# Fitting a helical minibinder to the strands of Prp

The site on Prp, a ribosomal processing cysteine protease from Bacillota, poses a mixed chemical problem. Its strands display greasy side chains among lysines and acids, so a binder must cover nonpolar surface without leaving nearby charges stranded. We begin with a 94-residue helical minibinder.

Target sequence: MIKVQIKRNNKYITQIKIKGHAQFGEYGKDLVCAGVSAVATGICNTLAKKGFLEEKKCAIILKNGNIMIDVYENDEVMQVILETLVISLESFTEDYHQYIKITYEEE

Starting binder: MKELIEKGRDLLPQLLEQFVIVDDMDEELIELTMPAGRKMAKMKKLNEEGDIEKVKEEAKKERDVVLEKLDEFKDPKMKELVKEFIKTLEEIIS

Co-folded model of the target and the binder:
Amino acid sequence: MIKVQIKRNNKYITQIKIKGHAQFGEYGKDLVCAGVSAVATGICNTLAKKGFLEEKKCAIILKNGNIMIDVYENDEVMQVILETLVISLESFTEDYHQYIKITYEEE
Amino acid sequence: MKELIEKGRDLLPQLLEQFVIVDDMDEELIELTMPAGRKMAKMKKLNEEGDIEKVKEEAKKERDVVLEKLDEFKDPKMKELVKEFIKTLEEIIS
Repeated sequence: MIKVQIKRNNKYITQIKIKGHAQFGEYGKDLVCAGVSAVATGICNTLAKKGFLEEKKCAIILKNGNIMIDVYENDEVMQVILETLVISLESFTEDYHQYIKITYEEE
Repeated sequence: MKELIEKGRDLLPQLLEQFVIVDDMDEELIELTMPAGRKMAKMKKLNEEGDIEKVKEEAKKERDVVLEKLDEFKDPKMKELVKEFIKTLEEIIS
């Protein structure tokens, strides 16, 4: 099961964690894992190319089926990028709820 | 004060990179470490507002959390970076 945790503070995303998307072996799960990996990696690369890592506005760990994004200083463009990731992940739950679970936490 | 806060902020990316390099995805240590950047960003804002006592209070809290877990960092380079981070927090406190 792919597990997603989304933390917010006053509606702003402060943390996104994604786990279990690198464990292939089942036909339906393989499709969801590939889709989640592609979207999440693309978003992480976008954050890096926009300079948010260099400016120390966020931090990213991307290794072995673990994606962790932590927001240190908020930025309006960064929030749009992060919301795009959340919406993409939520879209997977509509058709593939048996393979992906999203939990929401308020800080 | 500003220089010490920025020194602490510069150490955290190096520590996070070391987690990736050694391929040690200890989630408990990562969950301890990643939020430190938010704490340092908070200290930066407090310092810009002139609230030095709150900067020191936040530094004490973070130093205590990290110091308690220091021996759990197995990699010598990670432990060295964490020790330097603790030392920087102690300089902020003093």

All structures and binding outcomes here are computed, and none has been measured. Substitutions are always in the binder, and each mutant is compared with the reference, the best design up to that point.

## 1. Q14K

Consider Q14K, which is predicted to leave binding about where it was. Neither glutamine nor lysine at this helix 1 position holds a steady contact with the target. Binder Arg38 loses its hydrogen bond to the backbone of target Val71, at no evident cost. The starting design remains the reference.

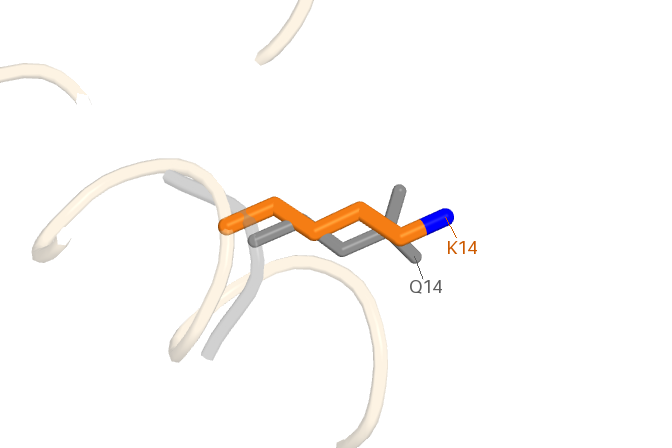
Q14K has no target residue near enough to draw; close-ups show old side chains in gray, new ones in orange and target residues in blue. In every panel, a dashed line is a polar contact in that particular model; the description keeps to bonds found in a majority of the models.

## 2. R9W

In this model, R9W appears to leave the binder far worse at binding, with no reliable placement on the target. Binder Arg9, in helix 1, lies against target Lys56, hydrogen-bonds to its backbone and forms a salt bridge with target Glu73. Tryptophan is rigid and uncharged, and probably cannot replace arginine's long polar reach. It is discarded.

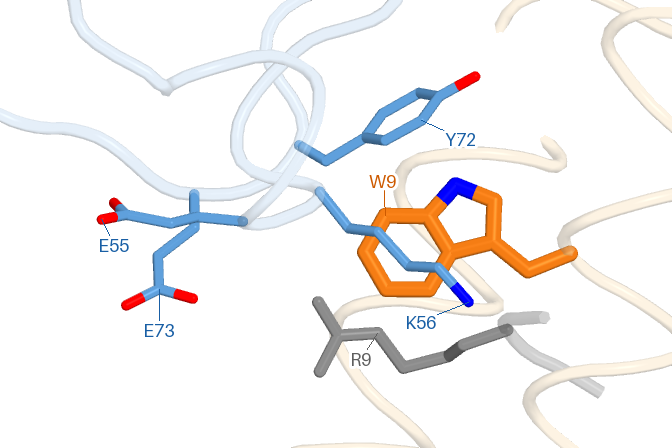
R9W beside target Glu55, Lys56, Tyr72 and Glu73.

## 3. D10V+L16K+K44L

With D10V+L16K+K44L included, the binder is expected to fall far short of the reference. No dependable complex emerges, and the set is dropped. Binder Asp10 and Lys44 lose the charges that paired with target Lys56 and Glu73, while position 16 gains a charge beside target Ala59, Ile61 and Tyr72. Any of these could hurt.

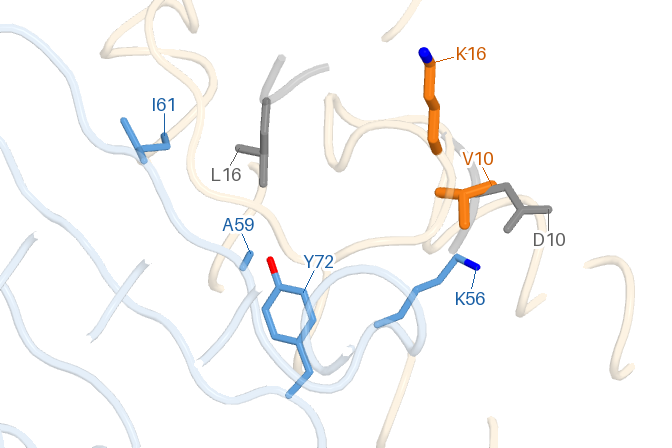
L16K and D10V, laid onto the earlier design's pose, with target Lys56, Ala59, Ile61 and Tyr72.

## 4. V20E+P35K+D51E

In a word, the prediction for V20E+P35K+D51E is "better". In helix 1, binder Val20 only grazes target Ile61 and Lys63, whereas the longer Glu20 rests against Ile61. Binder Leu16 now also meets Ile61, and Met34 reaches target Ile60, although binder Asp23, Met25 and Glu31 give up some contact.

Position 35 still only brushes target Asp70, but removing proline may steady helix 2. Loop position 51 stays clear of the target. The credit cannot be divided, and all three substitutions enter the new reference.

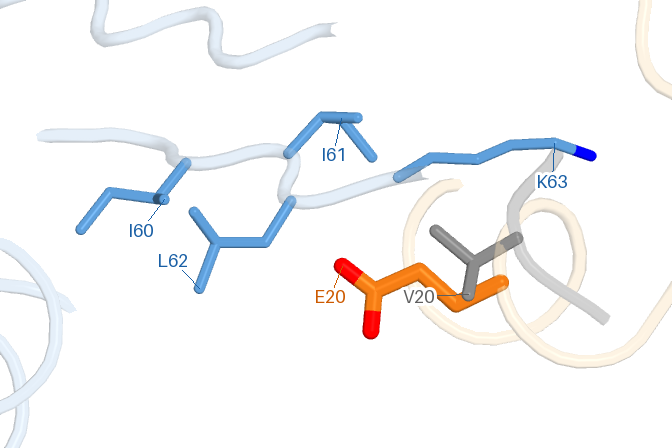
V20E beside target Ile60, Ile61, Leu62 and Lys63.

## 5. E20D+K35V+R38Q

The E20D+K35V+R38Q mutant's engagement with the target likely fades. Binder Asp20 leaves target Ile61 for a salt bridge and a backbone hydrogen bond with target Lys63. Gln38, in helix 2, still leans on target Tyr72 but reduces arginine's salt bridge with target Asp70 to a hydrogen bond. Val35 remains peripheral. The lost packing and charge pairing may outweigh the new bridge, and the reference stands.

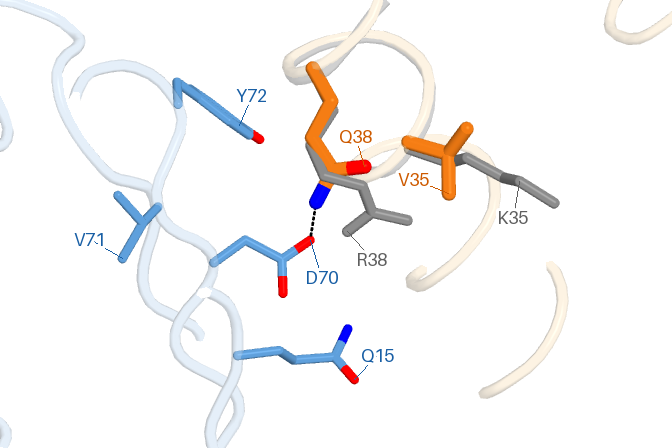
R38Q and K35V near target Gln15, Asp70, Val71 and Tyr72.

## 6. M25I

Consider M25I, which tends to leave computed binding alone. Binder Met25 reaches from a loop to target Lys63, while the shorter isoleucine finds no lasting partner. Binder Phe19 gains a backbone hydrogen bond to Lys63, and Met34 slips off target Ile61. The methionine at 25 seems dispensable, but the reference keeps it.

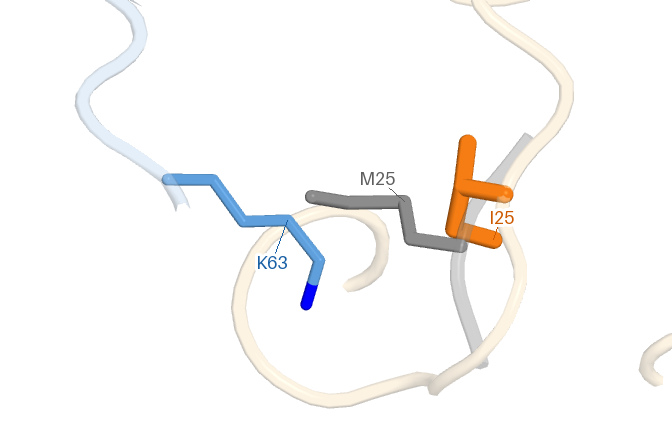
M25I beside target Lys63.

## 7. D10I+E20P+K35M

In this model, D10I+E20P+K35M appears to make a worse binder. Binder Ile10 cannot form aspartate's salt bridge with target Lys56. Pro20 gives up target Ile61, only skims target Asn64 and may distort helix 1, while Met35 stays marginal. New hydrogen bonds from binder Arg9, Phe19 and Arg38 evidently do not compensate, and the set is dropped.

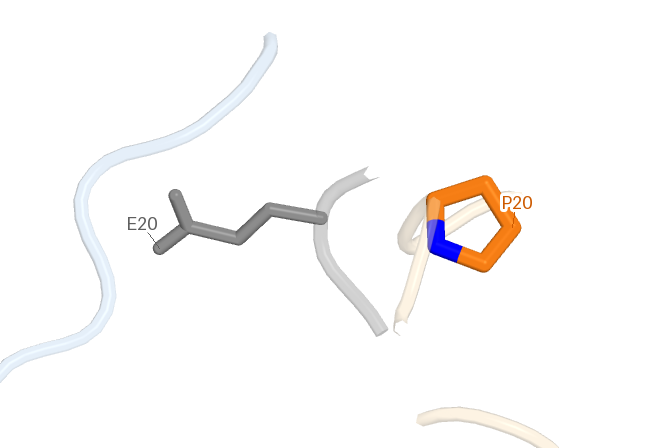
E20P, with the old binder laid onto the new pose and no target residue near enough to draw.

## 8. L16A

As long as L16A is included, the binder is predicted to underperform the reference. Binder Ala16 still touches target Ile61, but with much less nonpolar surface than leucine. Binder Glu20 also loses Ile61, and Met34 loses target Ile60, suggesting that leucine supports the packing around it. Leu16 stays.

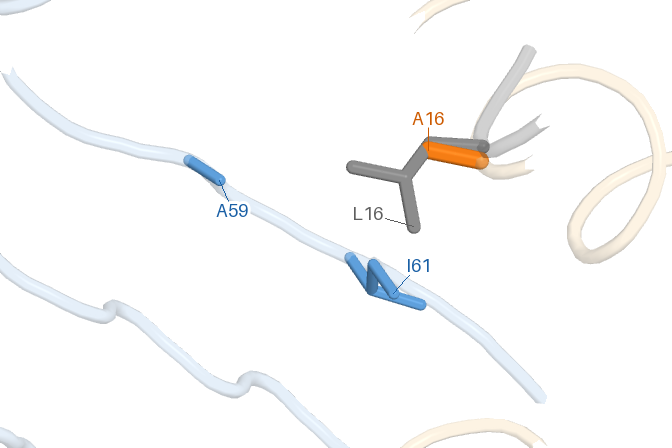
L16A beside target Ala59 and Ile61.

## 9. A41G

If I had to sum up the forecast for A41G, it would be "worse". Binder Ala41, in helix 2, sets its methyl group against target Tyr72, and glycine loses that contact. Glycine also tends to loosen helices, so either effect could be responsible. Ala41 is retained.

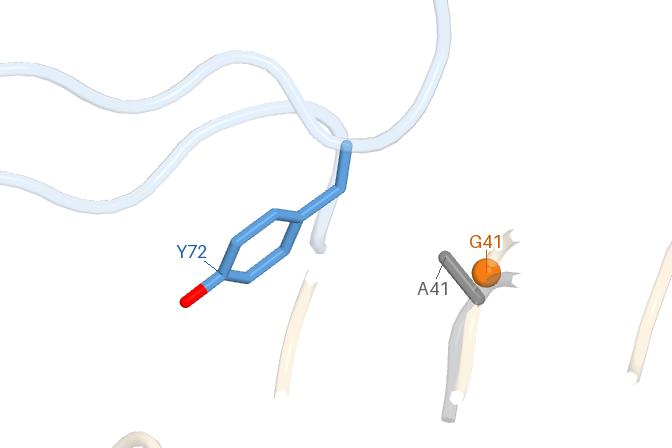
A41G beside target Tyr72.

## 10. E20L+I30L+G37D

With E20L+I30L+G37D, engagement with the target likely fades sharply. The mutant has no trustworthy docked structure and is discarded. In the reference, binder Glu20 and Ile30 both contact target Ile61, Ile30 also covers target Met68, and Gly37 lies just beside target Tyr72. Reshaped packing or an acid crowded against that ring could explain the loss.

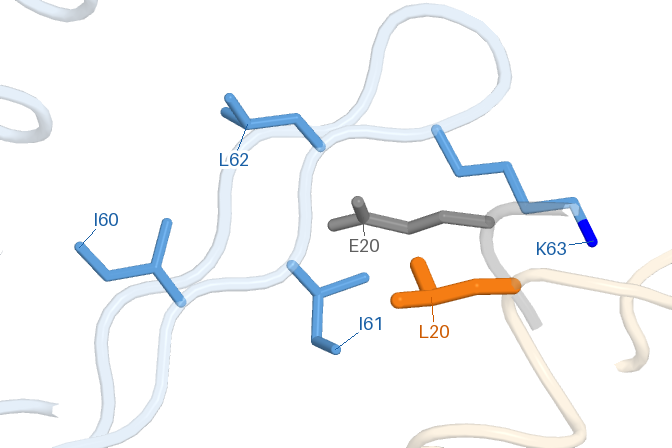
E20L with target Ile60, Ile61, Leu62 and Lys63.

## 11. M34E

Consider M34E, which is predicted to worsen binding greatly. Binder Met34, in helix 2, lies across target Ala59, Ile60, Ile61, Met68 and Asp70, with a backbone hydrogen bond to target Tyr72. Glutamate yields no convincing complex, probably because it would bury a negative charge on a largely greasy patch beside another acid. The reference is unchanged.

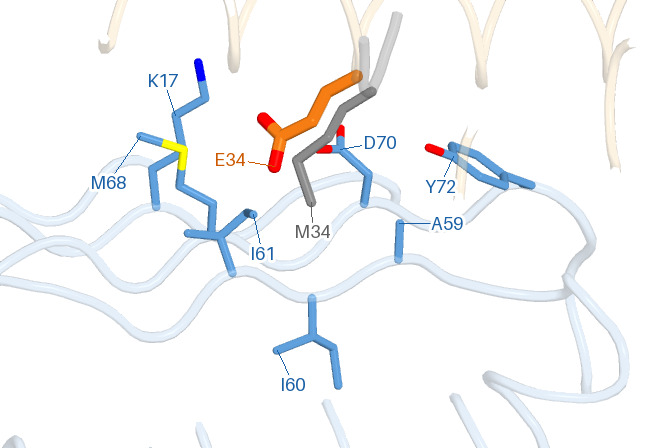
M34E among target Lys17, Ala59, Ile60, Ile61, Met68, Asp70 and Tyr72.

## 12. L16F+R38M+K44Q

In this model, L16F+R38M+K44Q appears to leave the binder far worse off, without a credible binding position. Binder Arg38 and Lys44 give up the charges that paired with target Asp70 and Glu73, and Phe16 adds bulk beside target Ile61. These effects cannot be separated, and none of the substitutions is kept.

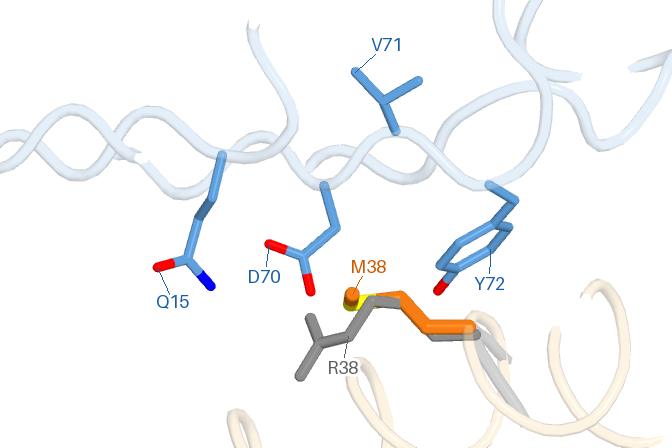
R38M near target Gln15, Asp70, Val71 and Tyr72.

## 13. E27N

With E27N included, the binder is expected to track the reference closely. This helix 2 position trades a salt bridge with target Lys19 for a hydrogen bond to target Asn66, while binder Met34 loses touch with target Ile60 and Ile61. Either polar partnership seems to serve, and Glu27 stays.

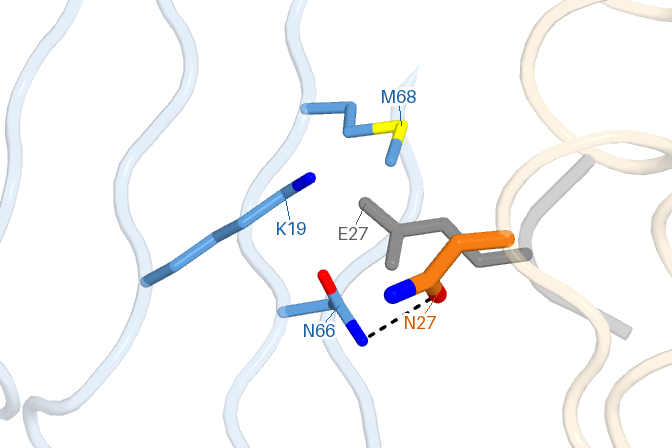
E27N near target Lys19, Asn66 and Met68.

## 14. L16F+D23W+G37M

Summed up briefly, L16F+D23W+G37M is predicted to be far worse. It cannot be placed reliably and is dropped. All three side chains grow: position 16 beside target Ile61, position 37 beside target Tyr72, and loop position 23, where aspartate has a backbone hydrogen bond to target Lys63. Crowding is plausible. L16F also appears in mutant 12, but without a test on its own it is only a suspect.

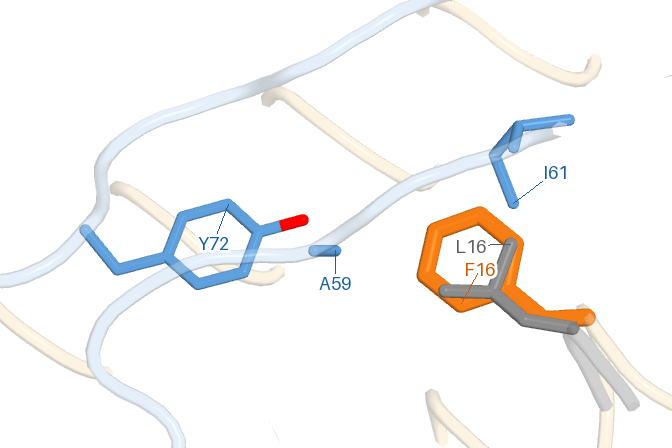
L16F with target Ala59, Ile61 and Tyr72.

## 15. M34F

The M34F mutant's engagement with the target likely intensifies greatly. Binder Phe34 sits on target Ala59, Met68 and Asp70, giving up methionine's contacts with target Ile60, Ile61 and Tyr72. The contacts alone do not explain the gain, but a flat, rigid ring may cover this patch more snugly while staying nonpolar, unlike glutamate.

Elsewhere, binder Glu20 gains packing on target Lys63, and binder Asp23 hydrogen-bonds to target Asn64. Binder Arg9 moves its hydrogen bond from the backbone of target Lys56 to that of Glu55, and binder Lys44 loses its bridge to target Glu73. This mutant becomes the reference.

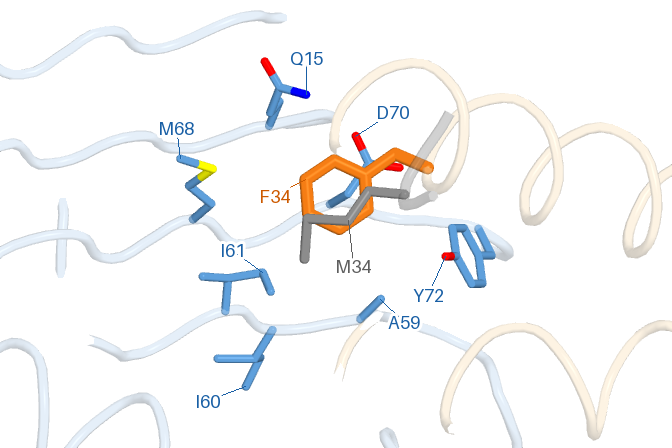
M34F among target Gln15, Ala59, Ile60, Ile61, Met68, Asp70 and Tyr72.

## 16. I21E+E72D+K79R

Consider I21E+E72D+K79R, which leaves predicted binding essentially unchanged. These binder positions, in helices 1, 3 and 4, make no sustained contact with the target before or after substitution, which probably explains the tolerance. The reference stands.

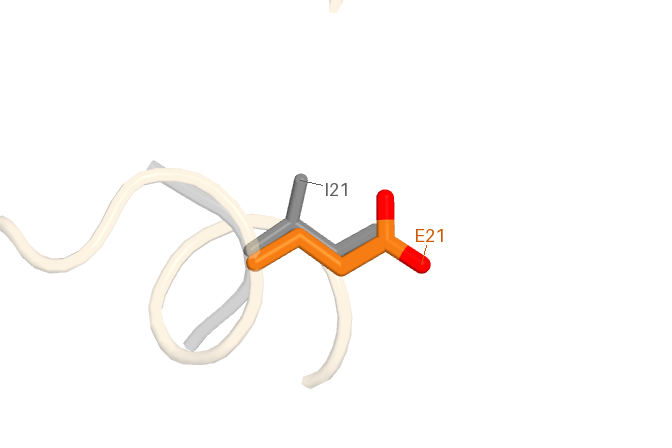
I21E, with no target residue near enough to draw.

## What this target wants

The best design carries V20E+M34F+P35K+D51E. It is predicted to bind far better than the starting binder, with a confidently modelled interface.

Final binder: MKELIEKGRDLLPQLLEQFEIVDDMDEELIELTFKAGRKMAKMKKLNEEGEIEKVKEEAKKERDVVLEKLDEFKDPKMKELVKEFIKTLEEIIS

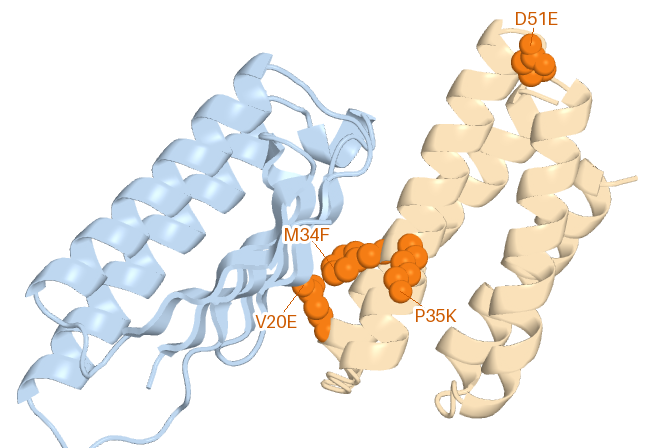
The final complex, with the target in pale blue, the binder in pale orange and side chains that differ from the start as orange spheres.

The predictions favor nonpolar cover for target Ala59, Ile61 and Met68. At binder position 34, phenylalanine does best of the residues tried, accompanied by Leu16 and Ile30, while Ala41 supplies a small contact with target Tyr72.

Around this center they favor long or charged side chains. Binder Arg9 at the backbone near target Lys56 has the clearest support. Grouped substitutions give weaker evidence for binder Asp10 opposite target Lys56, Arg38 opposite target Asp70, and Glu20 along target Ile61 and Lys63. Binder positions 14, 21, 25, 27, 72 and 79 tolerate the changes tried.

The predictions argue against an acid at binder position 34, tryptophan at 9, and trimming Leu16 or Ala41. More tentatively, they discourage added bulk at 16 or 37 and removing several salt bridges at once.